# Side-chain replacements in a minibinder for an archaeal gamma carbonic anhydrase family protein

An arginine on a strand stands out at one end of this binding site, most of which is helical. From there the surface runs through a mixture of charged, polar and hydrophobic side chains to a histidine and a tyrosine at the far end. The target is a gamma carbonic anhydrase family protein from Archaea, and the binder is an 87-residue minibinder. All structures and binding outcomes described here come from computer prediction, not from measurement.

Target sequence: MFDEKKIDETCFISSRSYVSGRVTVGKDSSVWPFVSVRGDLNRVVIGQRTNVQESVTIHVTVEHEVQIGDECTIGHGAVVHGATIGDRCIIGINATVLDGAEIGEGSIVAANALVTEGSSIPPHSLVVGVPGKVIRQLGEEARRRIADNAATYVTLARHYKNVEG

Starting binder sequence: SGGMSEEEQQEQYEDKVIFIEIMLGAAQQYVDARKYGMSKEFIEEILEKIEEDVDEFLEEVESPEHAAALQQAFDAKLAALREELNQ

Here is the predicted structure of the unmutated complex.
Amino acid sequence: MFDEKKIDETCFISSRSYVSGRVTVGKDSSVWPFVSVRGDLNRVVIGQRTNVQESVTIHVTVEHEVQIGDECTIGHGAVVHGATIGDRCIIGINATVLDGAEIGEGSIVAANALVTEGSSIPPHSLVVGVPGKVIRQLGEEARRRIADNAATYVTLARHYKNVEG
Amino acid sequence: SGGMSEEEQQEQYEDKVIFIEIMLGAAQQYVDARKYGMSKEFIEEILEKIEEDVDEFLEEVESPEHAAALQQAFDAKLAALREELNQ
Repeated sequence: MFDEKKIDETCFISSRSYVSGRVTVGKDSSVWPFVSVRGDLNRVVIGQRTNVQESVTIHVTVEHEVQIGDECTIGHGAVVHGATIGDRCIIGINATVLDGAEIGEGSIVAANALVTEGSSIPPHSLVVGVPGKVIRQLGEEARRRIADNAATYVTLARHYKNVEG
Repeated sequence: SGGMSEEEQQEQYEDKVIFIEIMLGAAQQYVDARKYGMSKEFIEEILEKIEEDVDEFLEEVESPEHAAALQQAFDAKLAALREELNQ
């Protein structure tokens, strides 16, 4: 009934986080302290090698699930509510992505940015501000930085999983 | 000039700031992990690799003033991280 979580055994899920409902978390992903992931009204799907950093809130609506792709970084304190995030994205510290928004793969949503409901952000975009606007397209260097950051958190997650046991 | 407009140089600088902040954030995470048993030697290898990566991509910065500012900010933070690691 409410025990519908499907979390890959390789994941690090902090004992100080709250993960409840229809939540899927893929291989080598991590959920850090004080994160809330609540898949009660709809499902939350988190891909592989994705890190969800401290104090992030992920919630859904009846009409909007949450899908987060592979190799993403969801920065400290961000809010992902009813939104779809493509592979290899960074959602910056305290950024907010609202219901029905779609973030194209390889994008960076800057710290404190607000992506409004229903926004459709093209792949490889740098999004800044309130309301969030695409201010330019990102190139190969951004791809490398995003990938390296995701890999860092796979390494950290494996370490802390051993420590927390 | 190297073929970049002043506006393009400013955009390059802004992107490099973002990328350095990401790399320094990763570096800090590794240094913090020492308190939780991660090998100091391993962390030192990671910091060295990060330093090499930054040296490389700063060579791509068109504006000498921007390159100098980015280098100074990075070096100061990296030095602080190395000092923290040795405590």

The binder's first helix lies along the site from Arg136 to Tyr160, with a loop and the second helix contributing alongside. Each mutant is made from, and compared with, the best design so far, called the template. All replacements are in the binder, and every residue mentioned with a number of 90 or higher belongs to the target.

## p.Glu60Lys

What happens when Glu60, on the second helix, becomes lysine?

The mutant is predicted to bind far more weakly, so the template stays. Glu60 sits near the target's Glu141, and removing that like-charge pairing looks sensible, yet the lysine mutant has no reliable binding pose. The target's Arg144 is also nearby and might disfavor a positive charge, but the contacts do not settle the cause.

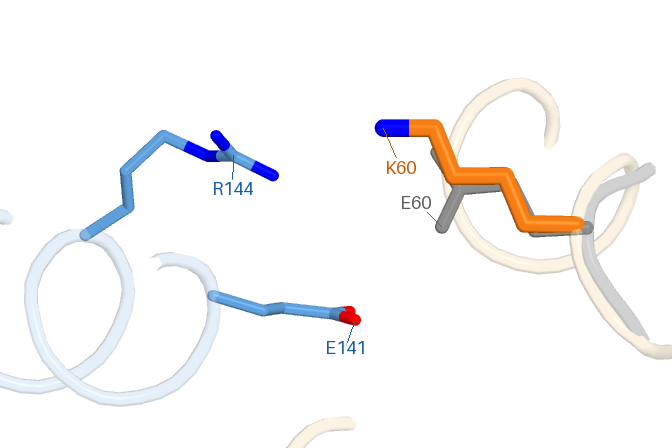
The p.Glu60Lys mutant is laid onto the earlier design's pose near Glu141 and Arg144, with the old side chain gray, the new one orange and target residues blue. Only one of the repeated predictions is pictured each time, with dashes for its possible hydrogen bonds; the description keeps to bonds found in a majority of the models.

## p.Lys16Glu

How does p.Lys16Glu, a charge reversal on the first helix, fare?

It is expected to reduce affinity sharply and is set aside. Lys16 rests against the target's Glu141 and forms a salt bridge with it, whereas the mutant cannot be placed on the target with confidence. Glutamate probably turns that attraction into repulsion.

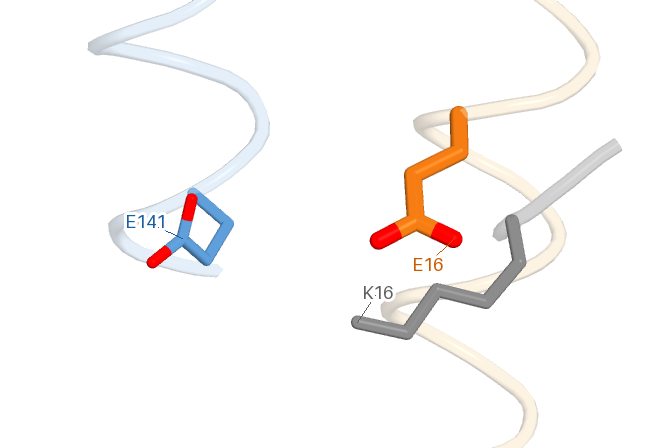
A close-up shows p.Lys16Glu beside the target's Glu141.

## p.Gln29Ile

What does isoleucine do in place of Gln29 on the first helix?

Much weaker binding is predicted, and the template is unchanged. Gln29 lies against the target's Tyr153 and Leu156, apparently inviting partners for a hydrophobic residue, but the mutant finds no dependable pose. Isoleucine branches close to the backbone and may be too bulky where a flexible glutamine can adjust.

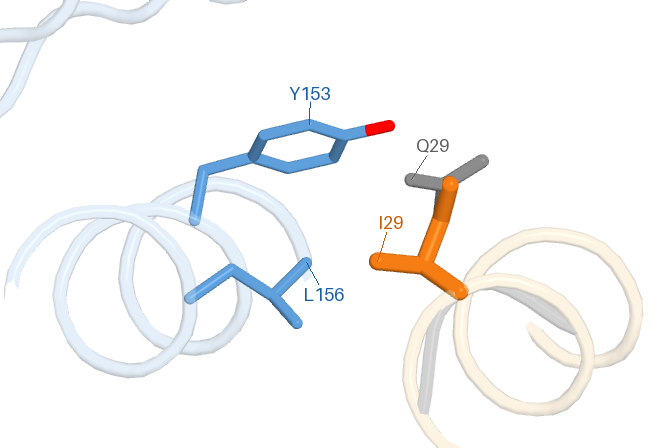
The p.Gln29Ile mutant is overlaid on the earlier design's pose, with Tyr153 and Leu156 drawn.

## p.Tyr36Leu

What follows from p.Tyr36Leu, at the end of the first helix?

This replacement is expected to reduce affinity greatly and is dropped. Tyr36 leans on the target's Tyr160 and makes a backbone hydrogen bond to His159. With leucine, the binder's placement becomes uncertain. A short, branched side chain may fit poorly against the Tyr160 ring.

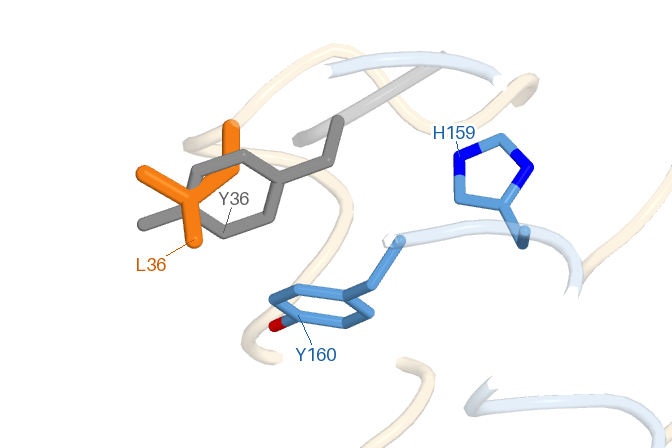
The p.Tyr36Leu replacement appears with the target's His159 and Tyr160.

## p.Gln29Ala

What if Gln29 becomes alanine?

The mutant is predicted to bind more tightly and becomes the template. Where glutamine pressed against Tyr153 and Leu156, alanine only grazes them and Tyr160. The binder's Ala26 loses its packing against Thr152, but its Tyr30 gains hydrogen bonds to the target backbone at Thr152 and Leu156. A small side chain, also well suited to a helix, seems to let the binder settle into a more favorable position.

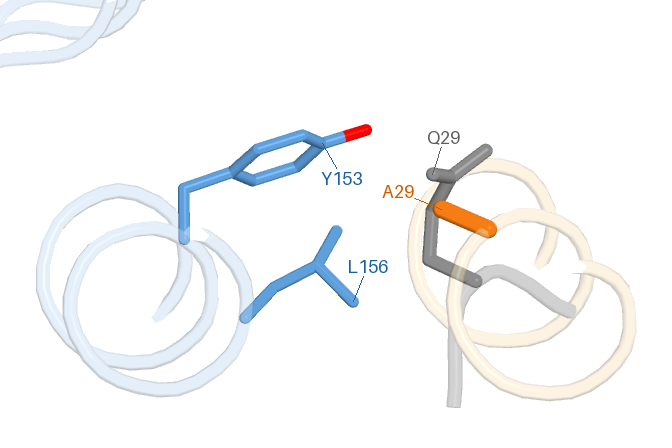
The target's Tyr153 and Leu156 are drawn around p.Gln29Ala.

## p.Ile50Lys

How does the design respond to p.Ile50Lys on the second helix?

The replacement is expected to enhance affinity, and it joins Ala29 in the template. Ile50 has no consistent contact with the target, and lysine merely brushes Thr152, so direct contacts hardly explain the gain. A polar side chain may simply suit this edge of the interface better.

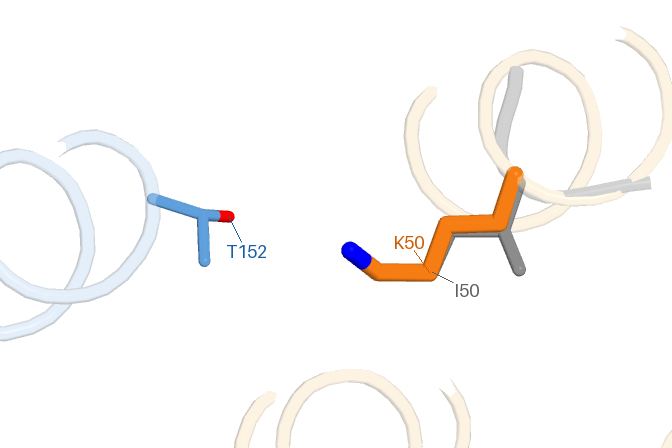
A close-up shows p.Ile50Lys near the target's Thr152.

## p.Tyr36His and p.Phe57Met

What comes of making p.Tyr36His and p.Phe57Met together, one on each helix?

The double mutant is predicted to bind more tightly, and both replacements are carried forward. His36 does what tyrosine did, lying against Tyr160 and keeping the backbone hydrogen bond to His159. Phe57 only skims Glu141 and Arg145 in the outgoing template, while Met57 settles against Arg145. Flexible methionine could follow the arginine's hydrocarbon stem better than a rigid ring does, but this mutant alone cannot assign credit to either change.

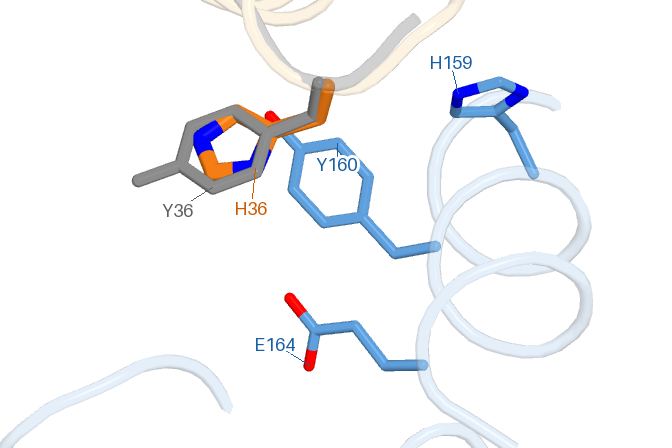
The p.Tyr36His replacement is shown with the target's His159, Tyr160 and Glu164.

## p.Ala26Glu

What is the effect of p.Ala26Glu, midway along the first helix?

Predicted affinity is about the same, so Ala26 stays. Alanine lightly touches Asn149, Thr152 and Tyr153. Glutamate fits against Asn149 and Thr152 and hydrogen-bonds to both the side chain and backbone of Asn149. Meanwhile, the binder's Tyr30 loses its hydrogen bonds to Thr152 and Leu156, so the gains and losses may cancel.

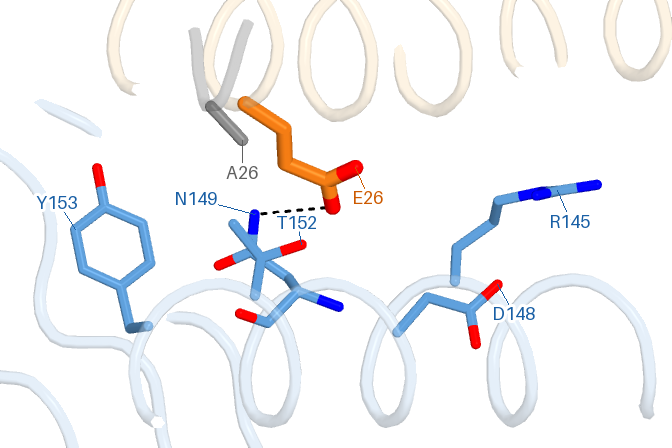
The target's Arg145, Asp148, Asn149, Thr152 and Tyr153 surround p.Ala26Glu.

## p.Glu11Ala

How does alanine compare with Glu11, early in the first helix?

The mutant is predicted to bind about as tightly as the template and is not adopted. Glu11 lies against the target's Arg136 without a salt bridge. Alanine keeps that contact and adds a hydrogen bond through its backbone. The acid seems dispensable here, perhaps because the binder's Glu14 and Asp15 already pair with the arginine.

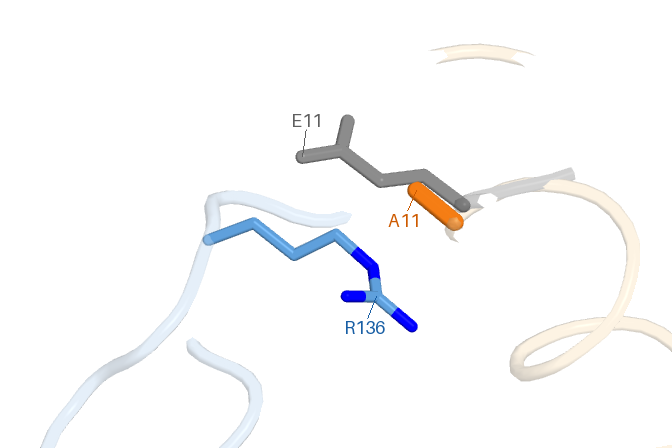
A close-up shows p.Glu11Ala next to the target's Arg136.

## p.Ala29Leu

Where does replacing Ala29 with leucine lead?

It is expected to reduce affinity severely, and alanine remains. Leucine turns light touches into full contact with Tyr153 and Leu156, but hydrogen bonds disappear between the binder's Tyr30 and Thr152, and between its Met38 backbone and His159. Taken with the isoleucine and alanine results, this suggests that bulk at position 29 props the helix away from its preferred fit.

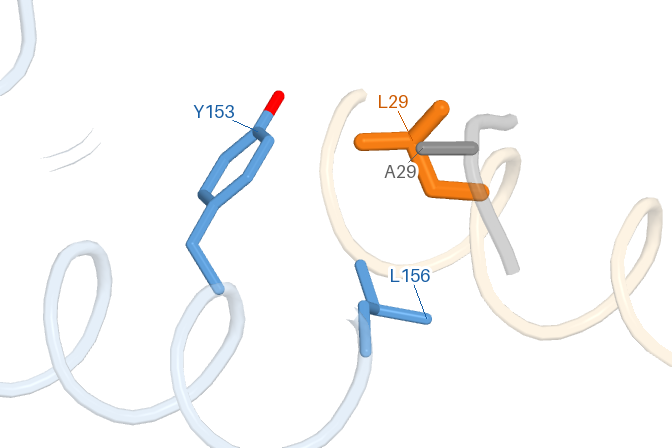
The p.Ala29Leu replacement is drawn facing Tyr153 and Leu156.

## p.Phe42Tyr

What does p.Phe42Tyr, which adds a hydroxyl on the second helix, change?

Predicted binding hardly shifts, and the template keeps Phe42. Phenylalanine rests on the target's Thr155, while tyrosine makes only glancing contact, and the binder's Tyr30 loses a hydrogen bond to Thr152. The hydroxyl finds no evident partner, and the looser contact appears tolerable.

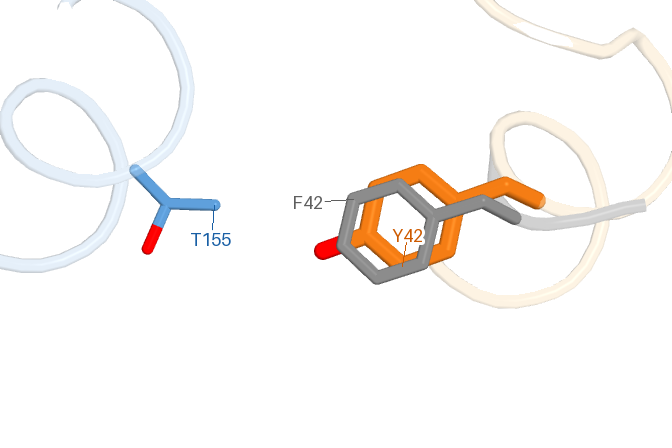
The target's Thr155 is shown beside p.Phe42Tyr.

## p.Tyr30Leu

What happens with p.Tyr30Leu on the first helix?

No clear change in affinity is expected, so Tyr30 is retained. Leucine preserves the packing against Thr152 and Leu156 but cannot make tyrosine's side-chain hydrogen bonds to them. Elsewhere on the binder, Ala26 closes onto Thr152, Lys50 hydrogen-bonds to that same threonine, and Asp53 forms a salt bridge with Arg145. These contacts may compensate, which suggests that the tyrosine's hydrogen bonds are replaceable.

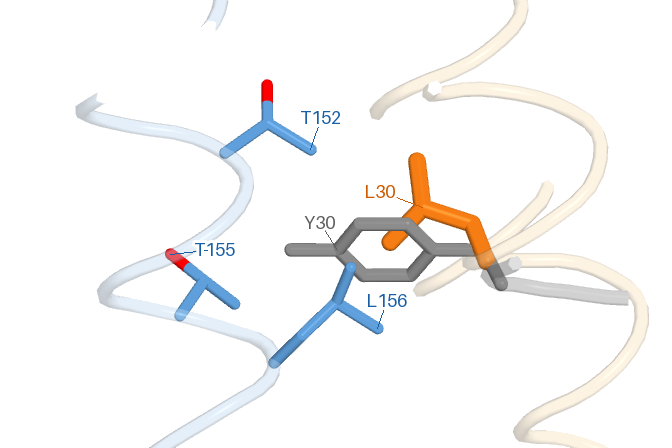
A close-up shows p.Tyr30Leu with Thr152, Thr155 and Leu156.

## p.Phe19Tyr and p.His36Met

How do p.Phe19Tyr and p.His36Met, both on the first helix, fare together?

The pair leaves predicted affinity essentially level, and neither is kept. Tyr19 covers Glu141, Ala142 and Arg145 just as phenylalanine does. Met36 preserves the contact with Tyr160 and the backbone hydrogen bond to His159. Both seem tolerated, although opposing effects could be hidden. Position 36 apparently need not be aromatic, so leucine's earlier result may reflect its branched shape or the different template.

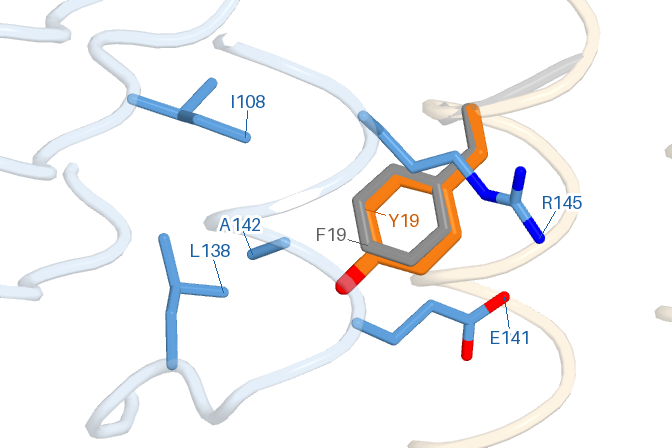
The p.Phe19Tyr replacement is shown among the target's Ile108, Leu138, Glu141, Ala142 and Arg145.

## p.His36Tyr

What if His36 alone returns to tyrosine?

The mutant is predicted to bind neither more tightly nor more weakly to any clear degree, and histidine stays. Either ring lies against Tyr160, with the same backbone hydrogen bond to His159. Because reversing this replacement makes so little difference, the earlier gain from p.Tyr36His with p.Phe57Met probably comes mainly from Met57.

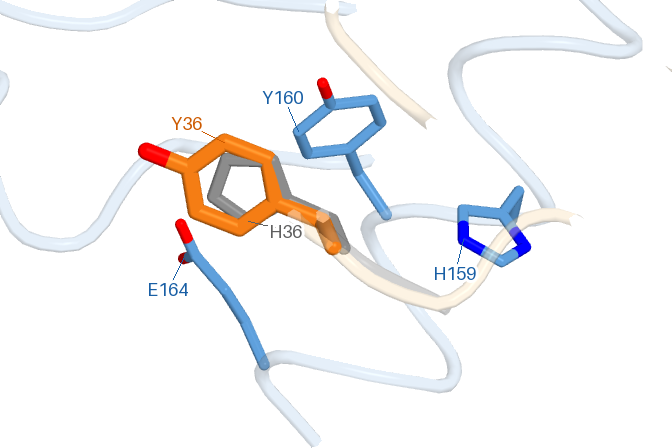
The target's His159, Tyr160 and Glu164 are drawn near p.His36Tyr.

## p.Glu14Ile

What does p.Glu14Ile do on the first helix?

It is expected to reduce affinity and is not carried forward. Glu14 forms a salt bridge with the target's Arg136, which isoleucine scarcely reaches. The binder's Lys16 also loses its packing against Glu141. Unlike the acid at position 11, this one makes a charge pair that appears to help hold the helix in place.

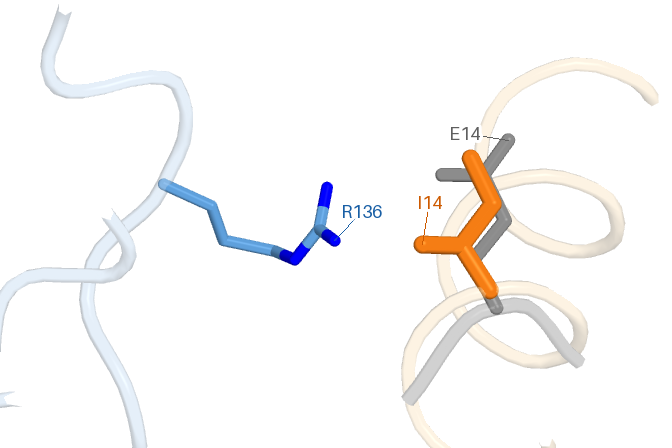
A close-up shows p.Glu14Ile with the target's Arg136.

## p.Met57Arg

How does arginine fare in place of Met57 on the second helix?

Binding is predicted to be far weaker, and the template stands. Methionine lies along the target's Arg145, whereas the mutant has no trustworthy pose. Although the target's Glu141 is close enough to seem a possible partner, the likely problem is a new positive charge beside Arg145.

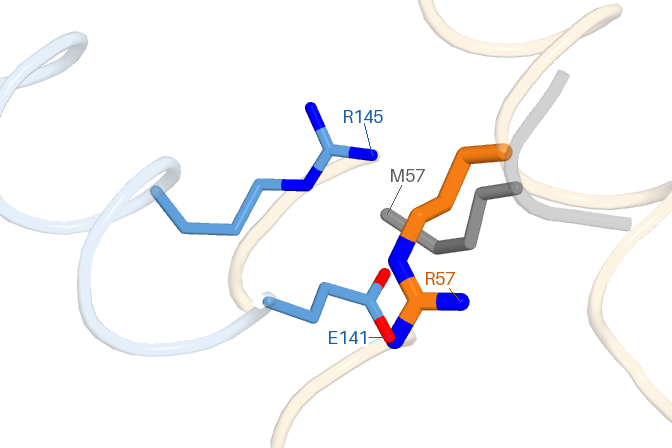
The p.Met57Arg mutant is laid onto the earlier design's pose, with Glu141 and Arg145 drawn.

## p.Met57Leu

And what if Met57 becomes leucine?

Expected affinity is much the same, so methionine remains. Leucine trades firm contact with Arg145 for slight contact with Glu141 and Arg145. Since phenylalanine also touches them only lightly, close packing cannot fully explain the preferences here. An uncharged, nonaromatic side chain of moderate size seems to be enough.

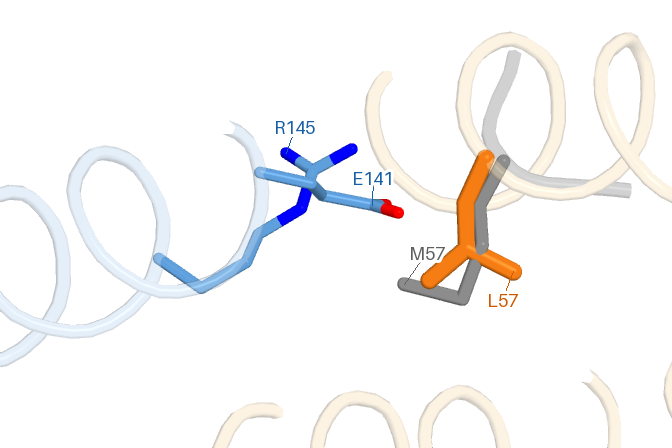
The p.Met57Leu replacement appears beside Glu141 and Arg145.

## p.Ile46Asn

What results from p.Ile46Asn on the second helix?

The mutant is predicted to bind about as well as the template, which keeps Ile46. Isoleucine makes no lasting target contact, and asparagine just brushes Thr152. The binder's Tyr30 loses its hydrogen bond to the Leu156 backbone at no apparent cost. This position seems peripheral to the interface.

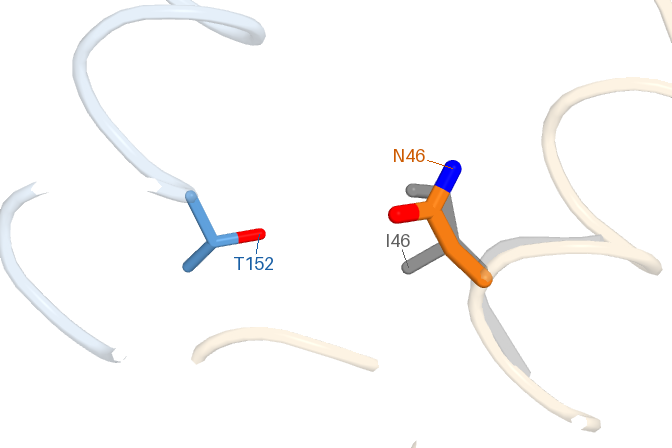
A close-up shows p.Ile46Asn near the target's Thr152.

## The resulting design and what the target favors

The best design overall carries p.Gln29Ala, p.Tyr36His, p.Ile50Lys and p.Phe57Met. It is predicted to bind far more tightly than the starting design, with a confidently modelled interface.

Final binder sequence: SGGMSEEEQQEQYEDKVIFIEIMLGAAQAYVDARKHGMSKEFIEEILEKKEEDVDEMLEEVESPEHAAALQQAFDAKLAALREELNQ

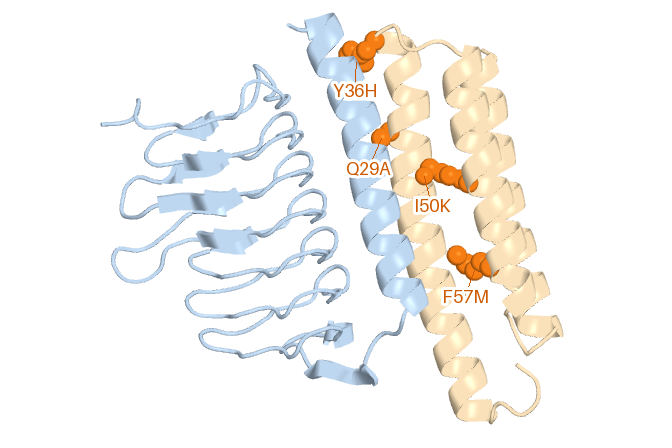
The whole final complex shows the target in pale blue and the binder in pale orange, with side chains that differ from the start as orange spheres.

The predictions favor a helix held by complementary charges at one end: an acid at binder position 14 for the target's Arg136, and a lysine at 16 for Glu141. Asp15 also pairs with Arg136, while Ile18 meets Leu126 and Ile22 meets Ile90 and Asn149, though none of these binder positions is varied here. An aromatic ring at 19 covers Glu141, Ala142 and Arg145.

Farther along, the predictions favor a small side chain at 29, with tyrosine or leucine at 30 against Thr152 and Leu156. The far end rests on Ala33 and position 36 against Tyr160, and on Met38 against His159. Histidine and tyrosine both serve at 36, and methionine probably does too. On the second helix, an aromatic residue at 42 lies near Thr155, lysine is preferred to isoleucine at 50, and methionine or leucine suits 57 beside Arg145.

The predictions argue against losing the charge pairs at 14 and 16, bulky branched residues at 29, leucine at 36 (at least in the starting design), and positive charges at 57 or 60. Extra hydrogen bonds or closer packing at one position are not reliably favored, particularly when neighboring contacts are lost in exchange.